Mutating a nanobody against holo-[acyl-carrier-protein] synthase

The target is holo-[acyl-carrier-protein] synthase from Bacillota: MIFGIGTDIFLMSRIAKQAISDGDPFIMRSYTEKERKESKNHNNLEIYYATRFSAKEAVYKSISKIGLEFRPEEIEILCDLDGCPRVFLYGKTEQALSQKTSKKYAVFISISYDTEYCSTFAVAEIF

The starting nanobody, numbered sequentially along its chain, is: QVQLVESGGGLVQPGRSLRLSCAASGYTISNSINAWYRQAPGKQRELVASIFSFGSTDYADSVKGRFTISRDNGKNTVYLQMNSLKPEDTAVYYCNVGFLKYWGQGTQVTVSS

Folding the sequences together gives this model.
């Protein structure tokens, strides 16, 4: 059963060029080590981080009705071997969702962007 | 053209309060993350507070419980309410909007006797 849906959209023109360096405090606080490692394989670091942040916001919106705060570092977005984005939850976010759903949930994400907009879509499902 | 104007800094005694304002023009602040950073002399810039597009907030441990980030979408302005100020809060405070893209010029906060 679908528990919630979340979307996020933003202008690609808002992505800063050459704004992200190793150890950037926002990146260190908002992304996992695995996400930071995955970013090195991406052609544009700023696009990588902005699109994943949008995905984190979409995931949060899909589950926020359980009354949790947004903790972007606890919502990890990584691509599998086929290039499909996958969602991994940690910390207080994972604990709250597991408790409310008796650990019987799944969260799915899709990321799409062109030259002007990025759109992300999340579906939270419970069993 | 995007402009950010920070105000509200100054010299205050320990234990007092200040409210910083960051008024934006040419950019709608509700569309992205808004944040306050600070940099003390000889130190790296640090993230102080963030407010996300849907209103959730996050704080550095050193300011949690004392500082509050907020925004007024009607005035297109981001605020930082700083209570119980300490000498270690002395820094230049910077407003950031648009996912690291737009920065203000900075406003000085000095906490001393």
């Amino acid at each position: 059963m679908i528990f919630g849906i979340g979307t996020d959209i933003f202008l690609m023109s808002r992505i800063a060029k050459q704004a992200i360096s190793d150890g950037d405090p926002f990146i260190m606080r908002s992304y996992t080590e695995k996400e930071r490692k995955e970013s090195k394989n991406h052609n544009n670091l700023e696009i990588y981080y902005a699109t994943r942040f949008s995905a984190k916001e979409a995931v949060y919106k899909s589950i926020s009705k359980i009354g949790l705060e947004f903790r972007p570092e606890e919502i990890e977005i990584l691509c599998d071997l086929d290039g499909c984005p996958r969602v991994f939850l940690y910390g207080k976010t994972e604990q709250a969702l597991s408790q409310k759903t008796s650990k019987k949930y799944a969260v799915f994400i899709s990321i799409s962007y062109d030259t002007e907009y990025c759109s992300t879509f999340a579906v939270a499902e419970i069993f | 053209q995007v402009q950010l104007v920070e105000s509200g800094g100054g010299l205050v005694q320990p234990g007092r309060s200040l409210r910083l304002s960051c008024a934006a023009s040419g950019y709608t602040i509700s569309n992205s993350i808004n944040a306050w950073y600070r940099q003390a002399p000889g130190k790296q810039r640090e993230l102080v507070a963030s407010i996300f597009s849907f209103g959730s907030t996050d704080y550095a441990d050193s300011v949690k419980g004392r500082f509050t980030i907020s925004r007024d979408n009607g005035k297109n302005t981001v605020y930082l309410q700083m209570n119980s100020l300490k000498p270690e809060d002395t820094a230049v405070y910077y407003c950031n909007v648009g996912f690291l893209k737009y920065w203000g010029q900075g406003t000085q906060v000095t906490v001393s006797s």

All structures and outcomes here are computed predictions, not measurements, and real binding may differ.

1. Once G98A is made in CDR3, the predicted interaction with the target is strengthened. Glycine only grazes target R14, whereas alanine rests against target F26. The added methyl probably supplies useful nonpolar contact, although binder L100 loses target I20 and binder K101 loses target A16. This candidate becomes the baseline.

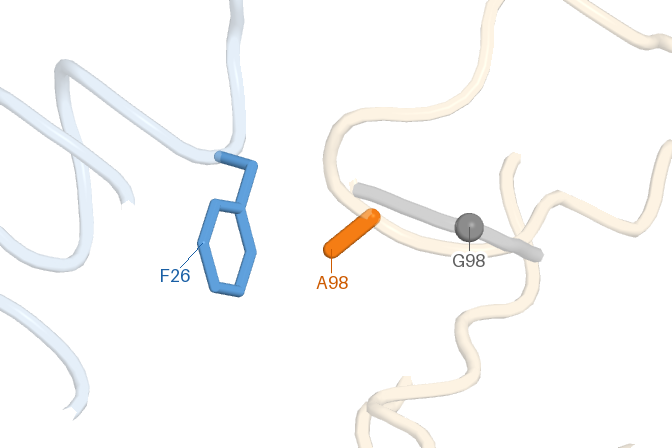
G98A beside target F26, with the old side chain gray, the new one orange and the target blue. These views use one predicted model apiece and draw its polar contacts as dashes; the text goes by what most predictions agree on, which may be fewer bonds.

2. With N31F in CDR1 and D58E in CDR2, the target is predicted to be engaged far worse than by the baseline. Before mutation, N31 skims target R14 and D58 forms a salt bridge with target R29. The candidate cannot be placed reliably, so neither the added ring nor the longer acid can be singled out. Both are discarded.

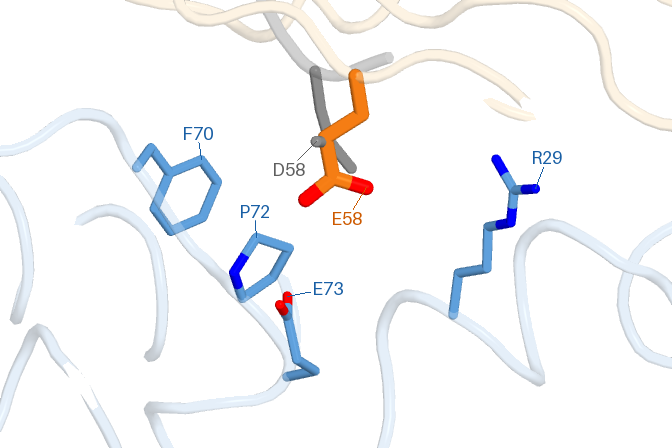
D58E with target R29, F70, P72 and E73.

3. Predicted binding after F99V in CDR3 is much weaker. Phenylalanine lies against target I20, Y49, A50 and F53. Valine keeps the backbone hydrogen bond to target A16 but trades all four neighbors for I15 and F26. It seems too short to fill this hydrophobic site, and F99 stays.

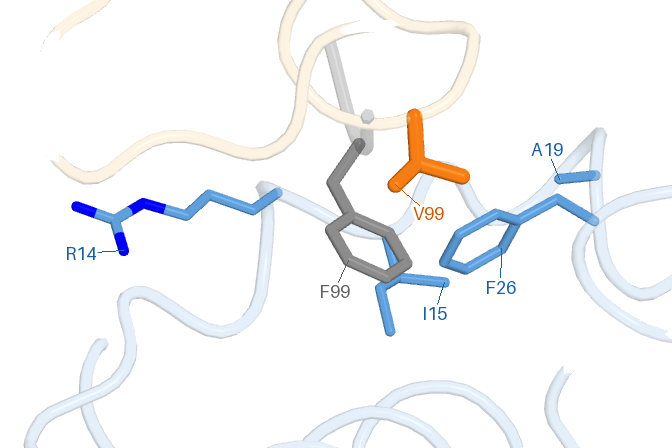
F99V with target R14, I15, A19 and F26.

4. F99L at the same CDR3 site is predicted to disfavor binding. Leucine reaches target F53, along with F10, I15 and F26, but gives up I20, Y49, A50 and the hydrogen bond to A16. Hydrophobicity alone apparently cannot replace a broad, flat ring, so the baseline stands.

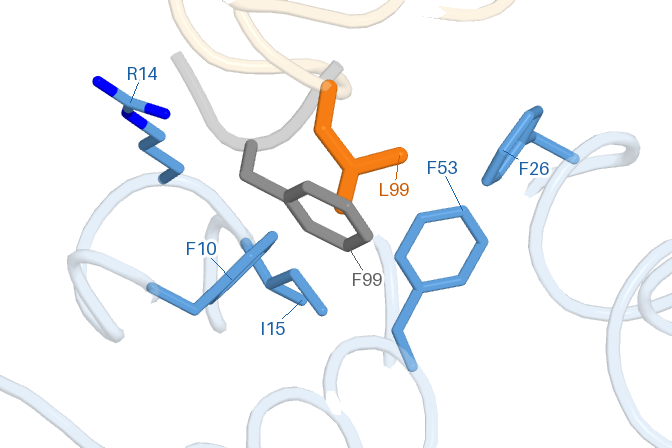
F99L with target F10, R14, I15, F26 and F53.

5. In this binder, F54Q in CDR2 leaves predicted binding about the same. Phenylalanine meets target E57, Y60, K61 and F70, while glutamine retains only Y60. The ring's contacts therefore seem to add little, perhaps because a polar side chain also suits these partly charged surroundings. The mutation is not adopted.

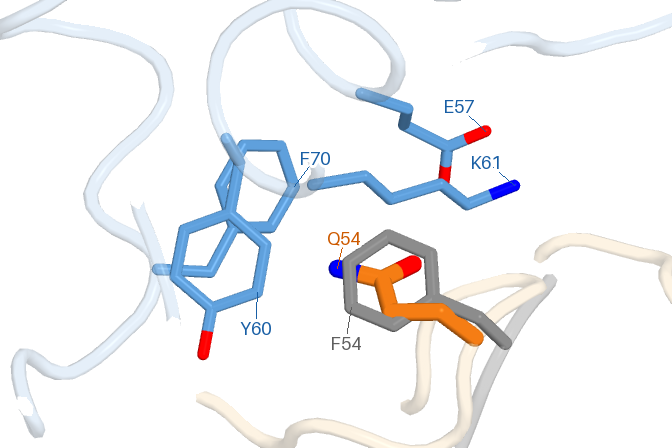
F54Q with target E57, Y60, K61 and F70.

6. Once F54Y and Y59R are made in CDR2, the modelled interaction is strengthened. Y54 leaves target Y60 and F70, stays against E57 and K61, and gains contact and a hydrogen bond with D8. R59, like the tyrosine it replaces, only brushes target R29. The new hydroxyl is a plausible cause, but the pair does not isolate it. Both mutations enter the baseline.

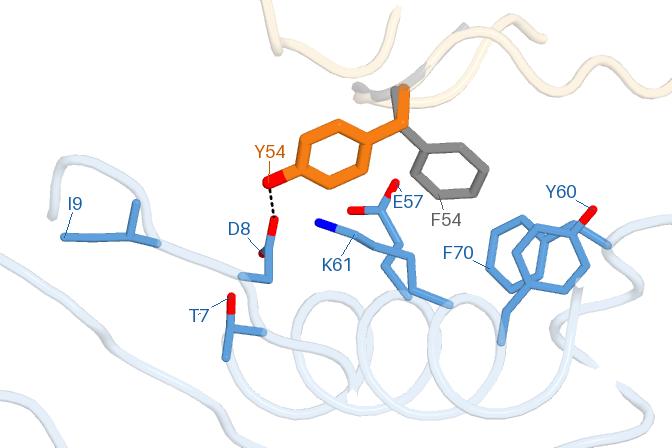
F54Y with target T7, D8, I9, E57, Y60, K61 and F70.

7. With I33N in CDR1 and F99L in CDR3, predicted engagement is far worse than for the baseline. No dependable pose emerges. I33 normally sits against target F26 and F53, an aromatic surface likely to suit an amide poorly. However, F99L is already unfavorable alone, so the cost of I33N remains uncertain. Neither is kept.

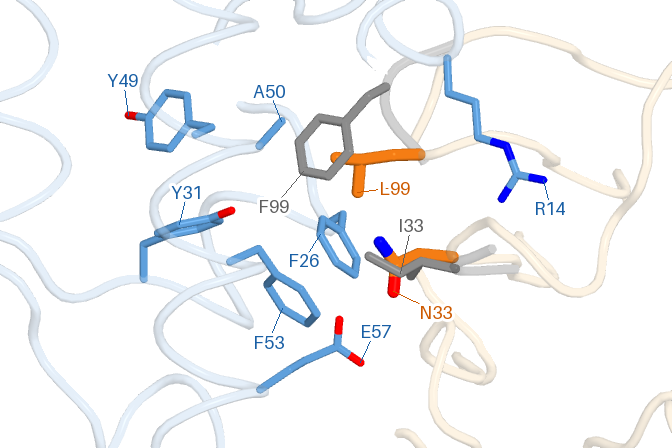
F99L and I33N, overlaid on the earlier pose, with target R14, F26, Y31, Y49, A50, F53 and E57.

8. Binding after L100Y in CDR3 is expected to be much weaker. Leucine leans on target R14, but the tyrosine candidate has no trustworthy placement from which to read contacts. The larger, rigid ring may be hard to accommodate here, and it is rejected.

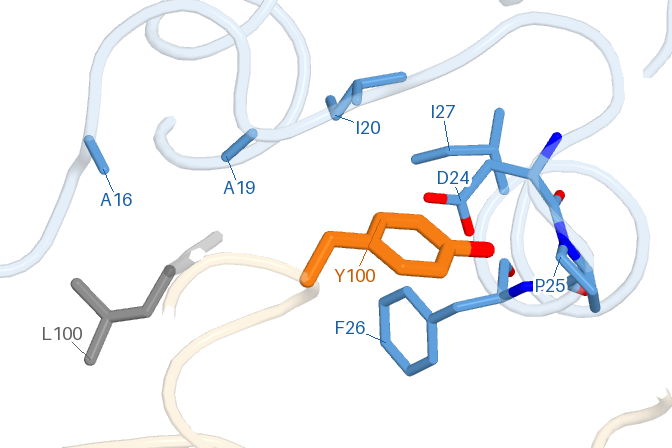
L100Y, overlaid on the earlier pose, with target A16, A19, I20, D24, P25, F26 and I27.

9. Y54F in CDR2 together with L100N in CDR3 strongly disfavors predicted binding. F54 returns to target Y60 and F70 but loses D8 and its hydrogen bond. N100 makes only glancing contact with target R14, where leucine sits snugly. Either loss could matter, and a new contact between binder F99 and target F26 does not compensate. The baseline is unchanged.

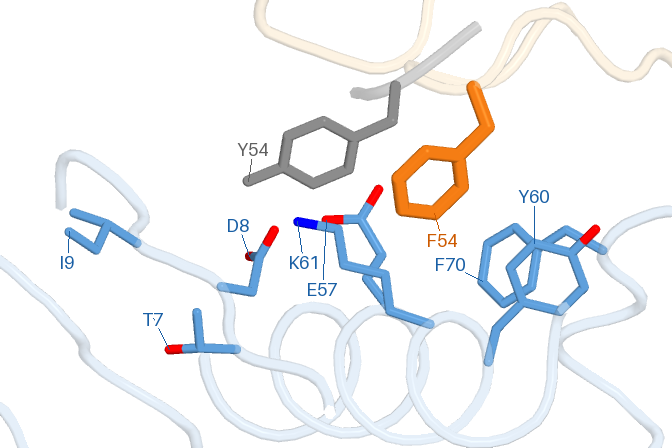
Y54F with target T7, D8, I9, E57, Y60, K61 and F70.

10. In this binder, Y27E in CDR1 sharply reduces predicted binding. A ring lying against target R14 gives way to a salt bridge with it. Elsewhere, despite some new contacts, binder A98 loses target F26, and the backbone hydrogen bonds from binder S53 to target E57 and binder F99 to target A16 disappear. The tyrosine may help seat the whole binder in a way that charge pairing cannot. Y27 stays.

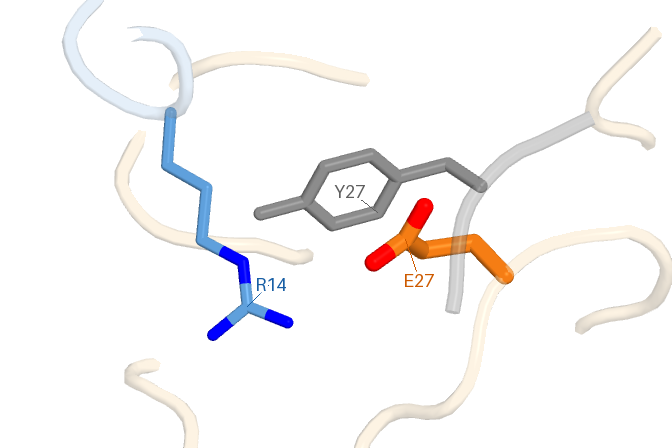
Y27E beside target R14.

11. Once L100T is made in CDR3, the computed interaction is strengthened. Threonine keeps leucine's contact with target R14, and the gains appear elsewhere. Binder R59 forms a backbone hydrogen bond to target R29, binder F99 adds target F26, and binder K101 regains target A16. A compact, branched side chain may let the loop settle while still supporting the arginine. T100 joins the baseline.

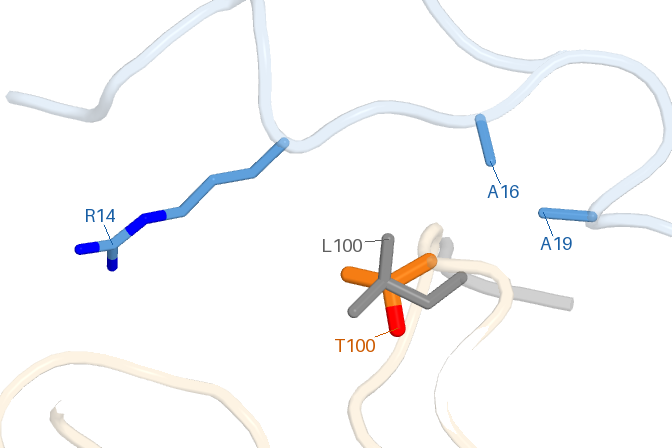
L100T with target R14, A16 and A19.

12. With R59W in CDR2 and K101I in CDR3, the target is predicted to be engaged about as well as by the baseline. W59 loses the backbone hydrogen bond to target R29 and scarcely reaches it, while I101 meets target A16 as lysine does. Neither positive charge appears essential, though opposing effects could cancel. The pair is not carried forward.

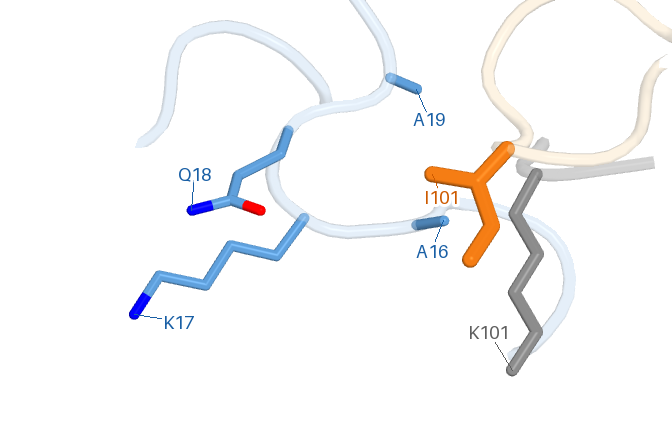
K101I with target A16, K17, Q18 and A19.

13. Modelled binding after S53H in CDR2 is weaker. Serine hydrogen-bonds to target E57 through both side chain and backbone. Histidine keeps these bonds, presses against E57 and adds a bond to target D8, while binder T28 gains a backbone bond to target R14. These contacts do not explain the decline, and serine is retained.

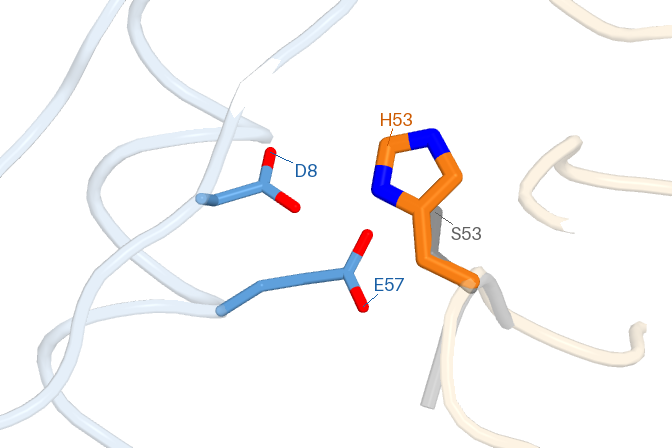
S53H with target D8 and E57.

14. F99L in CDR3, now on the T100 baseline, strongly disfavors predicted binding. Leucine holds target F26, Y49, F53 and the bond to A16, but loses I20 and A50. Binder K101 and Y102 pick up target R14, while binder Y37 loses target P25, binder K101 loses target A16, and binder S53 loses its backbone bond to target E57. The ring thus seems to position distant parts of the interface too, and it stays.

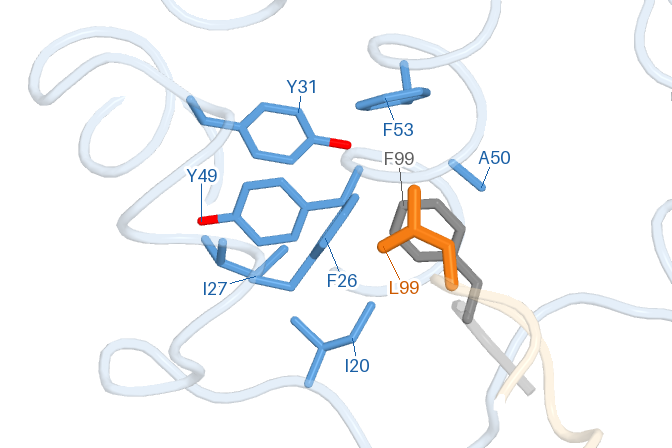
F99L with target I20, F26, I27, Y31, Y49, A50 and F53.

15. In this binder, Y27E in CDR1 with F52V in CDR2 greatly reduces predicted binding. E27 again forms a salt bridge with target R14. V52 keeps target F53 and F70 but no longer spans to F26 and P72. New polar links, from binder T28 to target R14 and binder D61 to target R29, do not make up the difference. Since Y27E alone is costly, valine's share is unclear. Both are dropped.

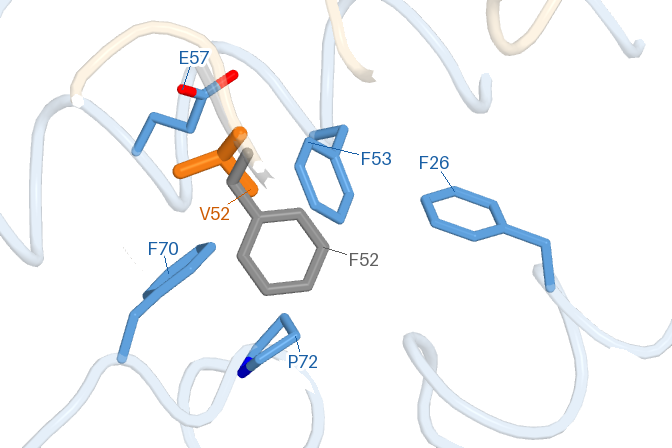
F52V with target F26, F53, E57, F70 and P72.

16. Once I33A in CDR1 and F52Y in CDR2 are made, the predicted interaction is severely undermined. A33 keeps target F53 but loses F26, while Y52 retains all four of phenylalanine's partners. Binder F99 gains target Y31, and binder S53 loses its backbone bond to target E57. A gap left by alanine or a hydroxyl in nonpolar surroundings could be responsible. Neither mutation is kept.

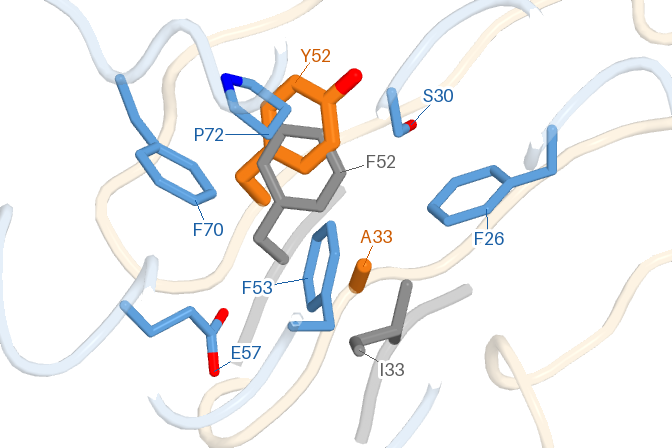
F52Y and I33A with target F26, S30, F53, E57, F70 and P72.

The best design is candidate 11, which carries F54Y, Y59R, G98A and L100T. It has a confidently modelled interface and is predicted to bind far better than the starting nanobody.

Its sequence is: QVQLVESGGGLVQPGRSLRLSCAASGYTISNSINAWYRQAPGKQRELVASIFSYGSTDRADSVKGRFTISRDNGKNTVYLQMNSLKPEDTAVYYCNVAFTKYWGQGTQVTVSS

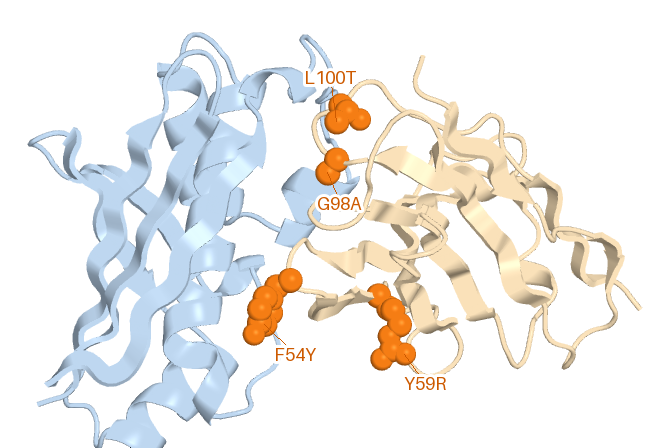
The final complex, with the target pale blue, the binder pale orange and the mutated side chains as orange spheres.

For this target, the predictions favor close nonpolar contact around its F26 and F53. Binder F99 is the clearest requirement, since valine and leucine both fall short of its ring. Alanine improves on glycine at binder position 98. Binder I33 and F52 cover the same aromatic patch and are best preserved, although they are changed only in paired mutations. Framework Y37 and L47 extend the contact to target P25.

Around this core, the predictions favor binder Y27 and a compact T100 against target R14, a small S53 hydrogen-bonded to target E57, and the salt bridge from binder D58 to target R29, which is never tested alone. Binder Y54 and R59 help as a pair, but Y54 touches only target K61 in the final model, so its bond to D8 is not a firm requirement. Binder positions 54, 59 and 101 appear comparatively tolerant. The mutations to avoid are smaller side chains at 99, tyrosine at 100, histidine at 53 and glutamate at 27. The last two show that an extra hydrogen bond or salt bridge need not improve predicted binding.